# Fitting a nanobody to a DsrE family protein

Our subject is a patch on a DsrE family protein, where the end of a helix turns into a loop beside some strands and another short helical stretch. It offers small hydrophobic side chains and exposed backbone, ringed by charged residues. The binder covering it is a nanobody.

Here is the target: MANIFMKSSWGSDDPTRAAMVFGHGNALARAGHSIRIFLVGEAAPLAIEAVRASLFPVGWPSLAEQWRECVALGVDILVCDACRQARGVTPESIKDSGARIGTPADFVAGVEWSDKIVAE

And here is the starting nanobody: QWQLVESGGGLVQAGGSLRLSCTASGFTISDYMTAWYRQTAGNEREWVAFILSSGKTDYAKSVKGRFTISRDNAKNTVYLQMNSLKPEDTAVYYCATRMEDSDGVRRLHWGQGTPVTVSS

Modelled complex:
């Protein structure tokens, strides 16, 4: 059992890559690890339900389905505050997604908390 | 000192209904995500439903349309209304909240469970 910090910057620009952090995070959480996912850049709009509902990876379950599993498994999802503001992602959308807003201090805390880091 | 206590379990015939309660003490339950899980002997806990702090809900495919999660803020309680029960729904039902620990990490915190038996 390990503390695993994961980072992803993929969103609508590459639906398959966008899904990988959640698919891998879900697999690791099912294996009994503590998972924190930090979403930056183009991944920030994934906190919007309509965006998740529109993204279908090649060969993976839908983004909406994989996000829902993360929430159900208790995975801690953070969305970069600067990235979400730049893209018009509201705090309400983030709260409704089951994620929370993350700051640079939260990123540092995540790295320091982790035993392992996975970047997508 | 915070605590979650499940109640409302029991024996019911197939096709019947039960309402489970998850009552919080020491914290305000509506500030956090609360979920129901169930576990049969020799198996892993299975997610059933969640209600986010925003009030948004979601369900496992196996119970969608039959189970309803809800929250009564005045009673500091989350409910699981279980209708059209099947023998396959027999399990110990647990509630959990996703709360932030002293190290800043959000983790699931569990109640003690309430057993449900559905006889054919």
């Amino acid at each position: 059992m390990a503390n695993i910090f994961m980072k992803s910057s993929w969103g609508s620009d590459d639906p398959t890559r966008a899904a990988m952090v959640f698919g891998h995070g879900n697999a690791l959480a099912r294996a009994g690890h503590s998972i924190r996912i930090f979403l930056v850049g183009e991944a920030a709009p994934l906190a919007i339900e309509a965006v998740r509902a529109s993204l279908f990876p090649v060969g993976w379950p839908s983004l909406a389905e994989q996000w829902r599993e993360c929430v159900a498994l208790g995975v801690d999802i953070l969305v970069c505050d600067a990235c979400r503001q730049a893209r018009g992602v509201t705090p309400e959308s983030i709260k409704d997604s089951g994620a929370r807003i993350g700051t640079p201090a939260d990123f540092v805390a995540g790295v320091e908390w982790s035993d392992k880091i996975v970047a997508e | 000192q915070w605590q979650l206590v499940e109640s409302g379990g029991g024996l019911v015939q197939a096709g019947g209904s039960l309402r489970l309660s998850c009552t919080a003490s020491g914290f305000t339950i509506s500030d956090y995500m609360t979920a129901w899980y169930r576990q049969t002997a020799g198996n892993e806990r299975e997610w059933v439903a969640f209600i986010l702090s925003s009030g948004k809900t979601d369900y496992a495919k196996s119970v969608k349309g039959r189970f309803t999660i809800s929250r009564d803020n005045a009673k500091n309680t989350v409910y699981l209304q279980m209708n059209s029960l099947k023998p396959e729904d027999t399990a110990v039902y647990y509630c959990a909240t996703r709360m932030e620990d002293s190290d800043g990490v959000r983790r699931l915190h569990w109640g003690q469970g309430t057993p449900v038996t559905v006889s054919s």

Nothing here is measured in an experiment: the structures and the effects on binding are all computed predictions. A script chooses the edits, and each trial is built on, and compared with, the best design so far. Numbering runs sequentially along each chain, without an antibody scheme.

## Phenylalanine 50 to isoleucine, glycine 104 to serine

This pair is expected to reduce affinity sharply. Phe50, in CDR2, lies against the target's Arg68, Val71 and Ala72, while Gly104, in CDR3, hydrogen-bonds through its backbone to the target's Arg100. The variant cannot be placed reliably on the target. Losing the flat ring or the flexible glycine could be responsible, and we keep neither edit.

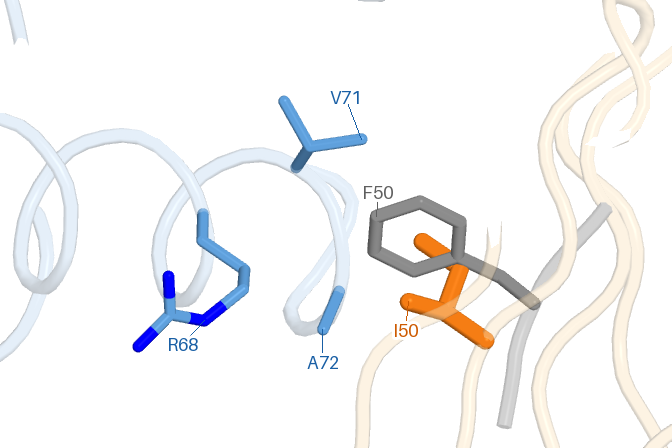
Phenylalanine 50 to isoleucine, with the old side chain gray, the new one orange, and the target's Arg68, Val71 and Ala72 blue. Here and below, any dashes link polar atoms that lie close in one sampled model; some don't hold up in repeat predictions, and the text doesn't count them.

## Leucine 52 to aspartate, arginine 106 to glycine

We get a far poorer predicted binder, with no dependable pose. Leu52 ordinarily rests on the target's Gly98, and Arg106 on its Asp76 and Arg100. Putting a charge into one contact and stripping the side chain from the other could each be costly.

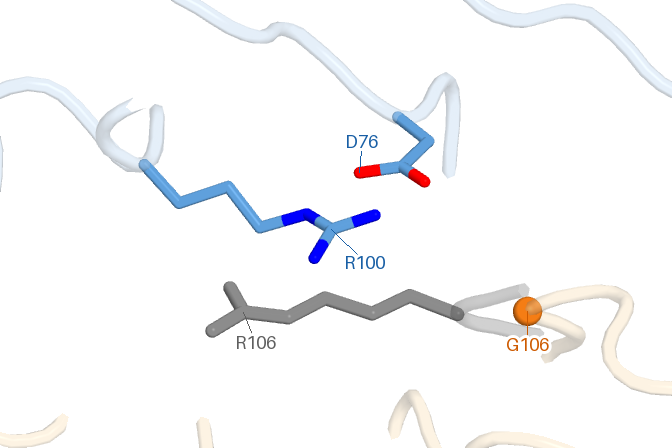
Arginine 106 to glycine, laid onto the earlier pose beside the target's Asp76 and Arg100.

## Serine 54 to isoleucine, arginine 106 to lysine

Together, these are expected to reduce affinity. Ile54 touches the target's Lys95 and Asp96 but lacks serine's hydrogen bond to Asp96. Lys106 still meets the target's Asp76, but stops packing against Arg100 while staying near its positive charge. Gains elsewhere, including a salt bridge from binder Lys61 to target Glu65, apparently do not compensate.

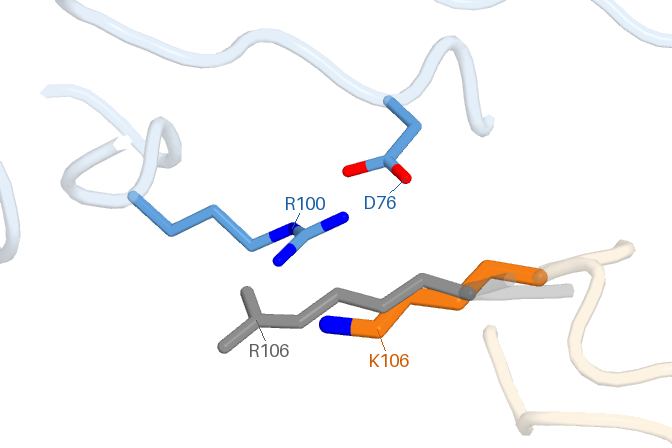
Arginine 106 to lysine, with the target's Asp76 and Arg100.

## Leucine 52 to serine, glycine 104 to tyrosine

Predicted affinity falls steeply. The edits disturb the residues that meet the target's Gly98 and Arg100, shrinking one and greatly enlarging the other. No trustworthy pose emerges, and this trial cannot separate their effects.

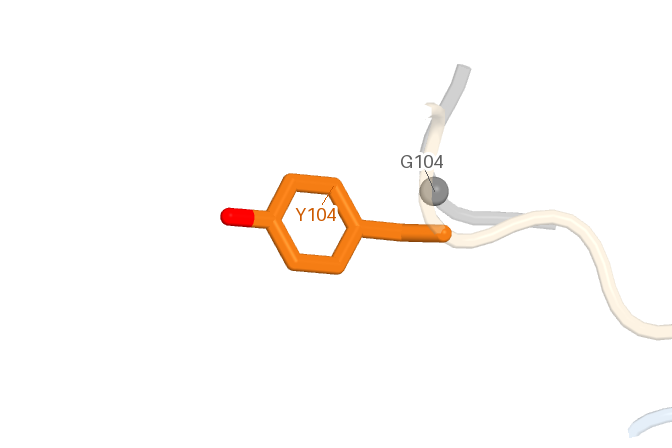
Glycine 104 to tyrosine, with no target residue near enough to draw.

## Aspartate 58 to histidine, arginine 98 to tyrosine

This variant is a much poorer predicted binder. Asp58 forms a salt bridge with the target's Arg68, and the binder's Arg98 hydrogen-bonds to the target backbone at Val75 and Gly98. The rings may be unable to reproduce these interactions, though the new pose is too uncertain to tell.

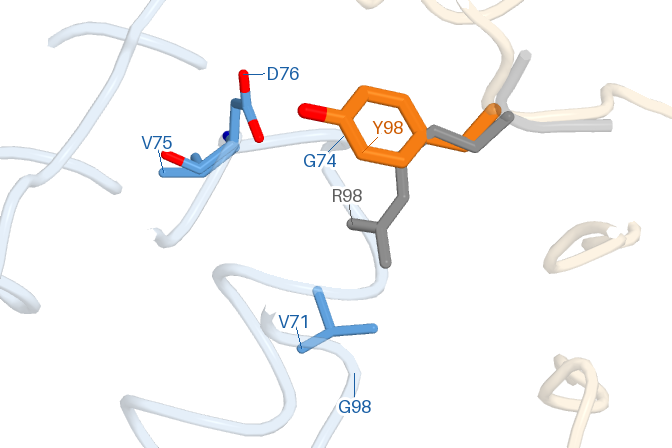
Arginine 98 to tyrosine, among the target's Val71, Gly74, Val75, Asp76 and Gly98.

## Leucine 52 to serine

On its own, this edit is expected to reduce affinity greatly. With leucine no longer covering the target's Gly98, the nanobody has no convincing placement. A glycine leaves room for a neighbour's hydrophobic side chain, and serine is probably too small and polar to fill it.

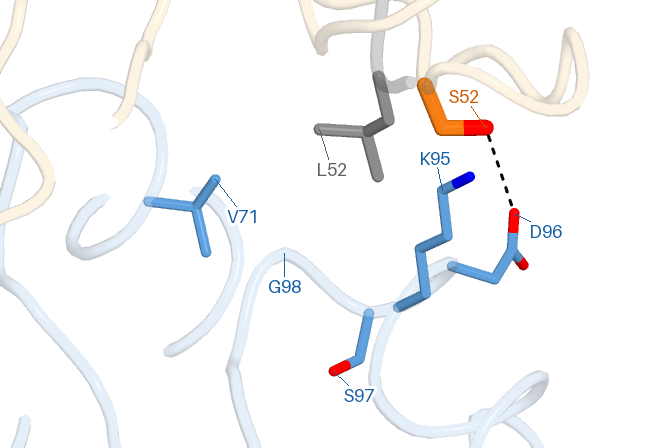
Leucine 52 to serine, facing the target's Val71 and Lys95 through Gly98.

## Methionine 33 to glycine, arginine 107 to tyrosine

The result is a far poorer predicted binder whose position is unresolved. Met33, in CDR1, sits against the target's Val71, whereas Arg107 only grazes its Ser34 and Trp113. Lost methionine packing is the likelier cause, but that is an inference.

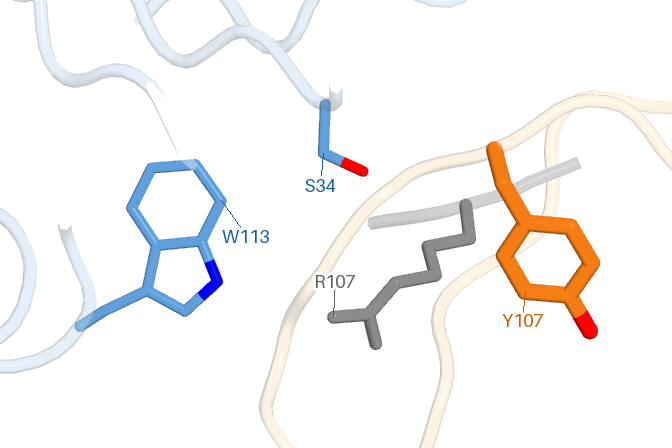
Arginine 107 to tyrosine, near the target's Ser34 and Trp113.

## Phenylalanine 50 to proline, serine 54 to glutamine

We see a large drop in predicted affinity, and no reliable pose. Proline removes the ring covering the target's Arg68, Val71 and Ala72, and may distort the binder's strand. Glutamine may be too long to copy serine's hydrogen bond to the target's Asp96.

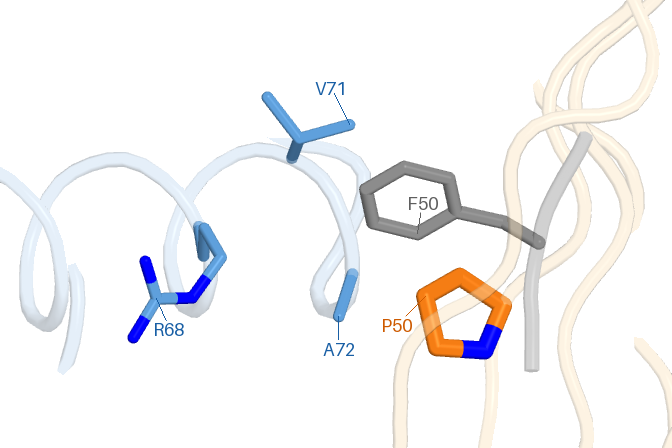
Phenylalanine 50 to proline, opposite the target's Arg68, Val71 and Ala72.

## Glutamate 100 to aspartate, glycine 104 to tryptophan

These edits make a poorer predicted binder. Neither acid at binder position 100 holds a steady contact. Trp104 packs against the target's Arg36, Asp106 and Ala109, and its backbone hydrogen bond goes to the target's Arg36 instead of Arg100. The contacts do not readily explain the loss. Our starting nanobody remains the best design so far.

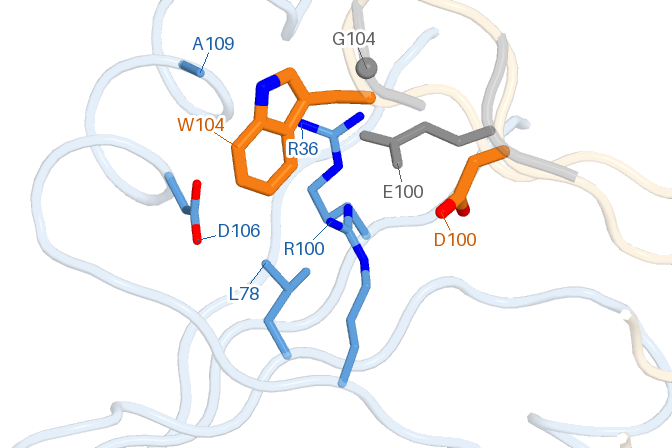
Glycine 104 to tryptophan and glutamate 100 to aspartate, with the target's Arg36, Leu78, Arg100, Asp106 and Ala109.

## Leucine 108 to valine

On its own, this edit is expected to enhance affinity, and we carry it forward. Leu108 touches the target's Leu73 and Gly74, but valine makes no lasting contact, so look at its neighbours. The binder's Arg98 trades its hydrogen bonds for one to the backbone of target Ala72, and settles against Leu73. Arg106 gains a salt bridge to the target's Asp76, while Val105 leaves the target's Trp113. The smaller side chain may let CDR3 sit more comfortably.

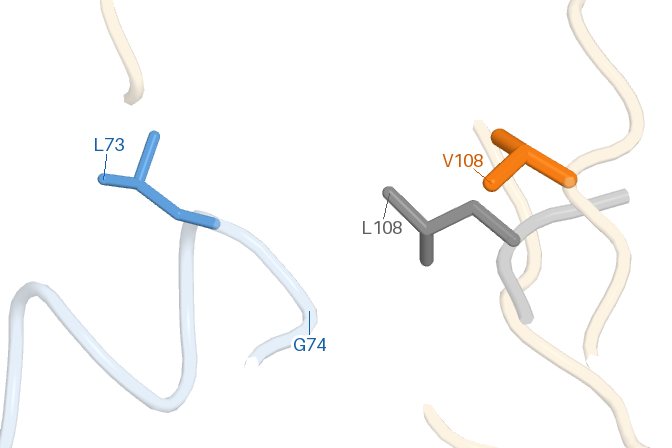
Leucine 108 to valine, beside the target's Leu73 and Gly74.

## Leucine 52 to arginine, aspartate 58 to tyrosine

Against the new best design so far, this is a much poorer predicted binder. A long, charged side chain replaces the leucine on the target's Gly98, and the acid that pairs with its Arg68 disappears. Either could explain the lack of a credible pose.

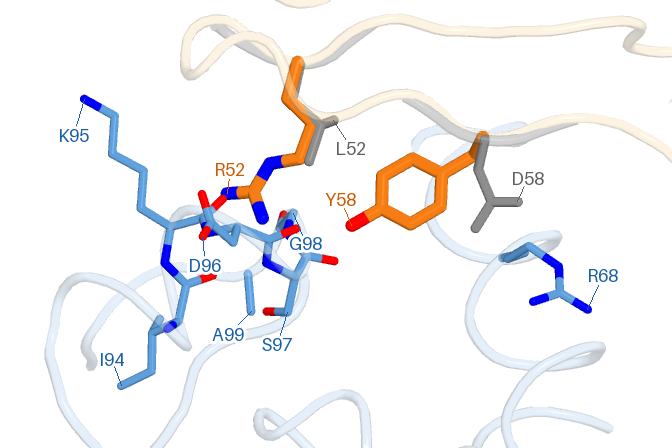
Leucine 52 to arginine and aspartate 58 to tyrosine, overlaid on the earlier pose with the target's Arg68 and Ile94 through Ala99.

## Arginine 98 to glutamine, valine 105 to threonine

We get a better predicted binder, and both edits stay. Gln98 keeps the hydrogen bond to the target backbone at Ala72 and adds Val71, though it no longer leans on Leu73. Thr105 hydrogen-bonds to the target's Trp113, where valine had no stable contact. An amide suits exposed backbone at a helix end, and threonine adds a hydroxyl within valine's shape, so either may help.

Nearby, the backbone of binder Gly104 bonds to target Arg36, and binder Glu100 comes close to the like charge of target Asp76.

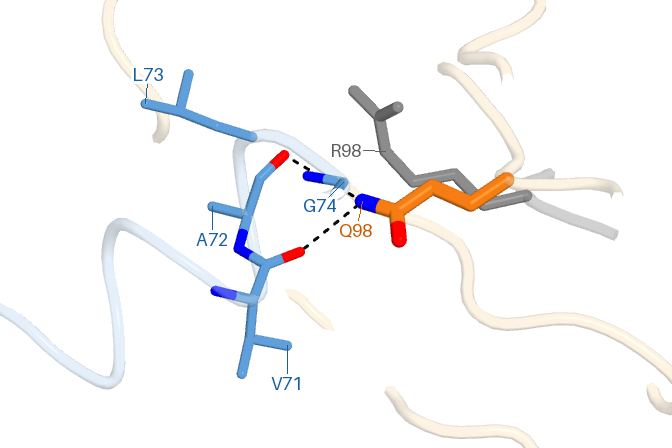
Arginine 98 to glutamine, against the target's Val71 through Gly74.

## Leucine 52 to asparagine, glutamine 98 to arginine

This combination is expected to reduce affinity severely, leaving the pose in doubt. Leu52 now rests on the target's Asp96 as well as Gly98, and Gln98 holds the helix end. Since earlier designs accommodate Arg98, suspicion falls mainly on the polar asparagine.

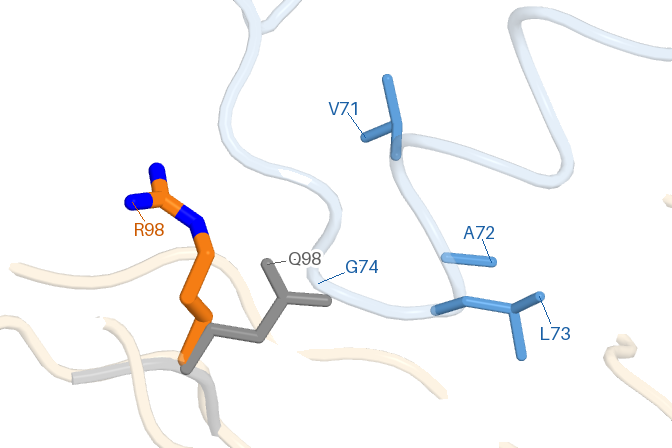
Glutamine 98 to arginine, laid onto the earlier pose by the target's Val71 through Gly74.

## Arginine 106 to tyrosine

Predicted affinity drops a long way, and no clear pose remains. Arg106 lies on the target's Gly74, hydrogen-bonds to its Val75 backbone and forms a salt bridge with its Asp76. Tyrosine cannot supply that charge pairing. Arginine's interactions seem to outweigh any repulsion from the target's Arg100.

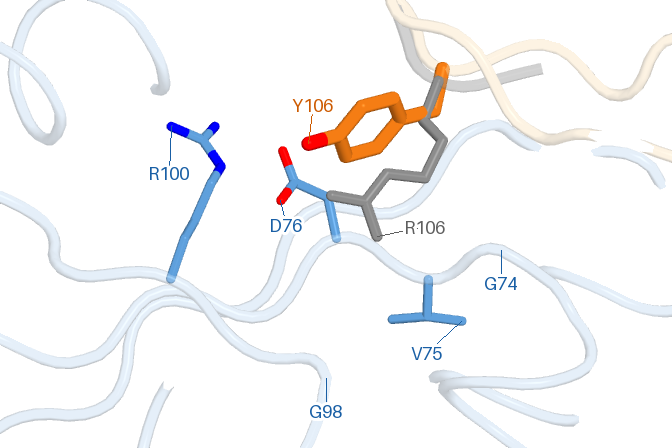
Arginine 106 to tyrosine, with the target's Gly74, Val75, Asp76, Gly98 and Arg100.

## Leucine 52 to threonine

Threonine gives a far poorer predicted binder that cannot be placed with confidence. Shorter and more polar than leucine, it probably fails to cover the target's Asp96 and Gly98, which agrees with the serine result.

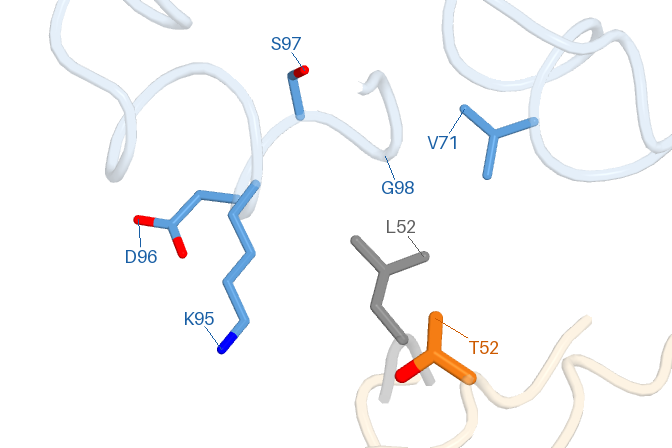
Leucine 52 to threonine, facing the target's Val71 and Lys95 through Gly98.

## Aspartate 58 to tyrosine, glutamate 100 to leucine

This pair is expected to enhance affinity, and we keep both. Tyr58 gives up the salt bridge to the target's Arg68 but still lies against it, and hydrogen-bonds to the target backbone at Asp96. Leu100 removes a negative charge near the target's Asp76 and packs against its Arg100. Elsewhere, binder Trp47 gains a hydrogen bond to target Glu69, and binder Gln98 slips off target Gly74.

We cannot divide the credit. But Tyr58 is tolerated here, suggesting that Arg52 was the problem in their earlier pairing.

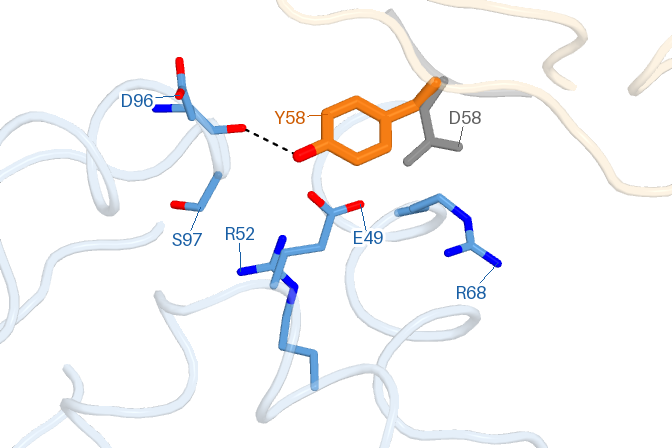
Aspartate 58 to tyrosine, among the target's Glu49, Arg52, Arg68, Asp96 and Ser97.

## Glutamine 98 to aspartate, glycine 104 to tyrosine

The variant is a much poorer predicted binder, without a settled pose. Unlike glutamine, charged aspartate cannot donate hydrogen bonds to the target backbone at Val71 and Ala72. Tyrosine may also disturb the loop where Gly104 meets the target's Arg36.

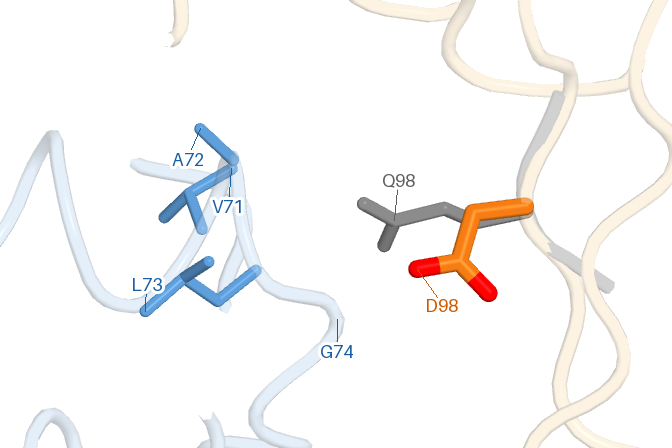
Glutamine 98 to aspartate, overlaid on the earlier pose with the target's Val71 through Gly74.

## Serine 54 to aspartate, aspartate 103 to leucine

These edits are expected to reduce affinity substantially, and neither stays. Ser54 hydrogen-bonds to the target's Asp96, so an aspartate would face a like charge. Asp103 only brushes the target's Trp113, but could help shape CDR3. With no reliable pose, both explanations remain tentative.

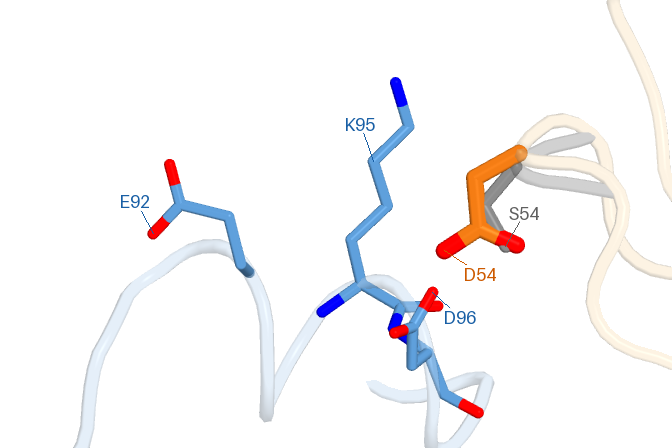
Serine 54 to aspartate, laid onto the earlier pose near the target's Glu92, Lys95 and Asp96.

## What this target wants

The best design overall carries leucine 108 to valine, arginine 98 to glutamine, valine 105 to threonine, aspartate 58 to tyrosine and glutamate 100 to leucine. It is a far better predicted binder than the start, with a confidently modelled interface.

Here is its sequence: QWQLVESGGGLVQAGGSLRLSCTASGFTISDYMTAWYRQTAGNEREWVAFILSSGKTYYAKSVKGRFTISRDNAKNTVYLQMNSLKPEDTAVYYCATQMLDSDGTRRVHWGQGTPVTVSS

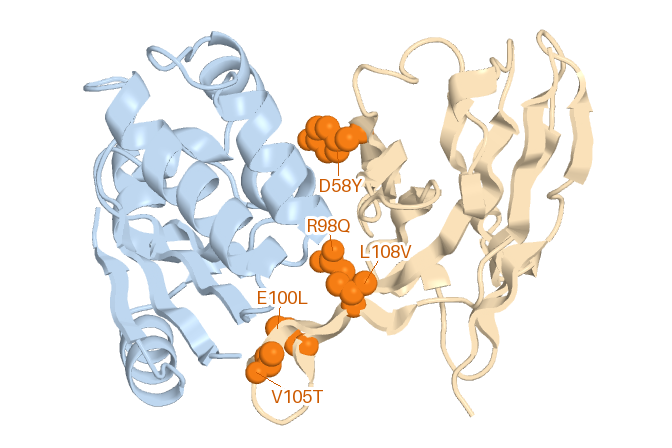
The final complex, with the target pale blue, the binder pale orange, and side chains that differ from the start as orange spheres.

The predictions favor hydrophobic and aromatic cover for the target's helix at Arg68, Val71 and Ala72, supplied by the binder's Met33, Trp47, Phe50 and Tyr58. They favor leucine at binder position 52, over the target's Asp96 and Gly98. Beside it, the small Ser54 hydrogen-bonds to target Asp96, and the unedited Lys56 pairs with target Glu49.

At the helix end, they favor hydrogen-bond donors to the backbone, here the binder's Tyr37 and Gln98. Along CDR3, they favor a hydrophobic Leu100 against target Arg100, the hydroxyl of Thr105 toward target Trp113, Arg106 paired with target Asp76, and a compact Val108.

They argue most directly against small polar residues at binder position 52 and tyrosine at 106. Less certainly, because the evidence comes from paired edits, they discourage acids at binder positions 54, 98 and 100, and replacing Phe50 or Gly104.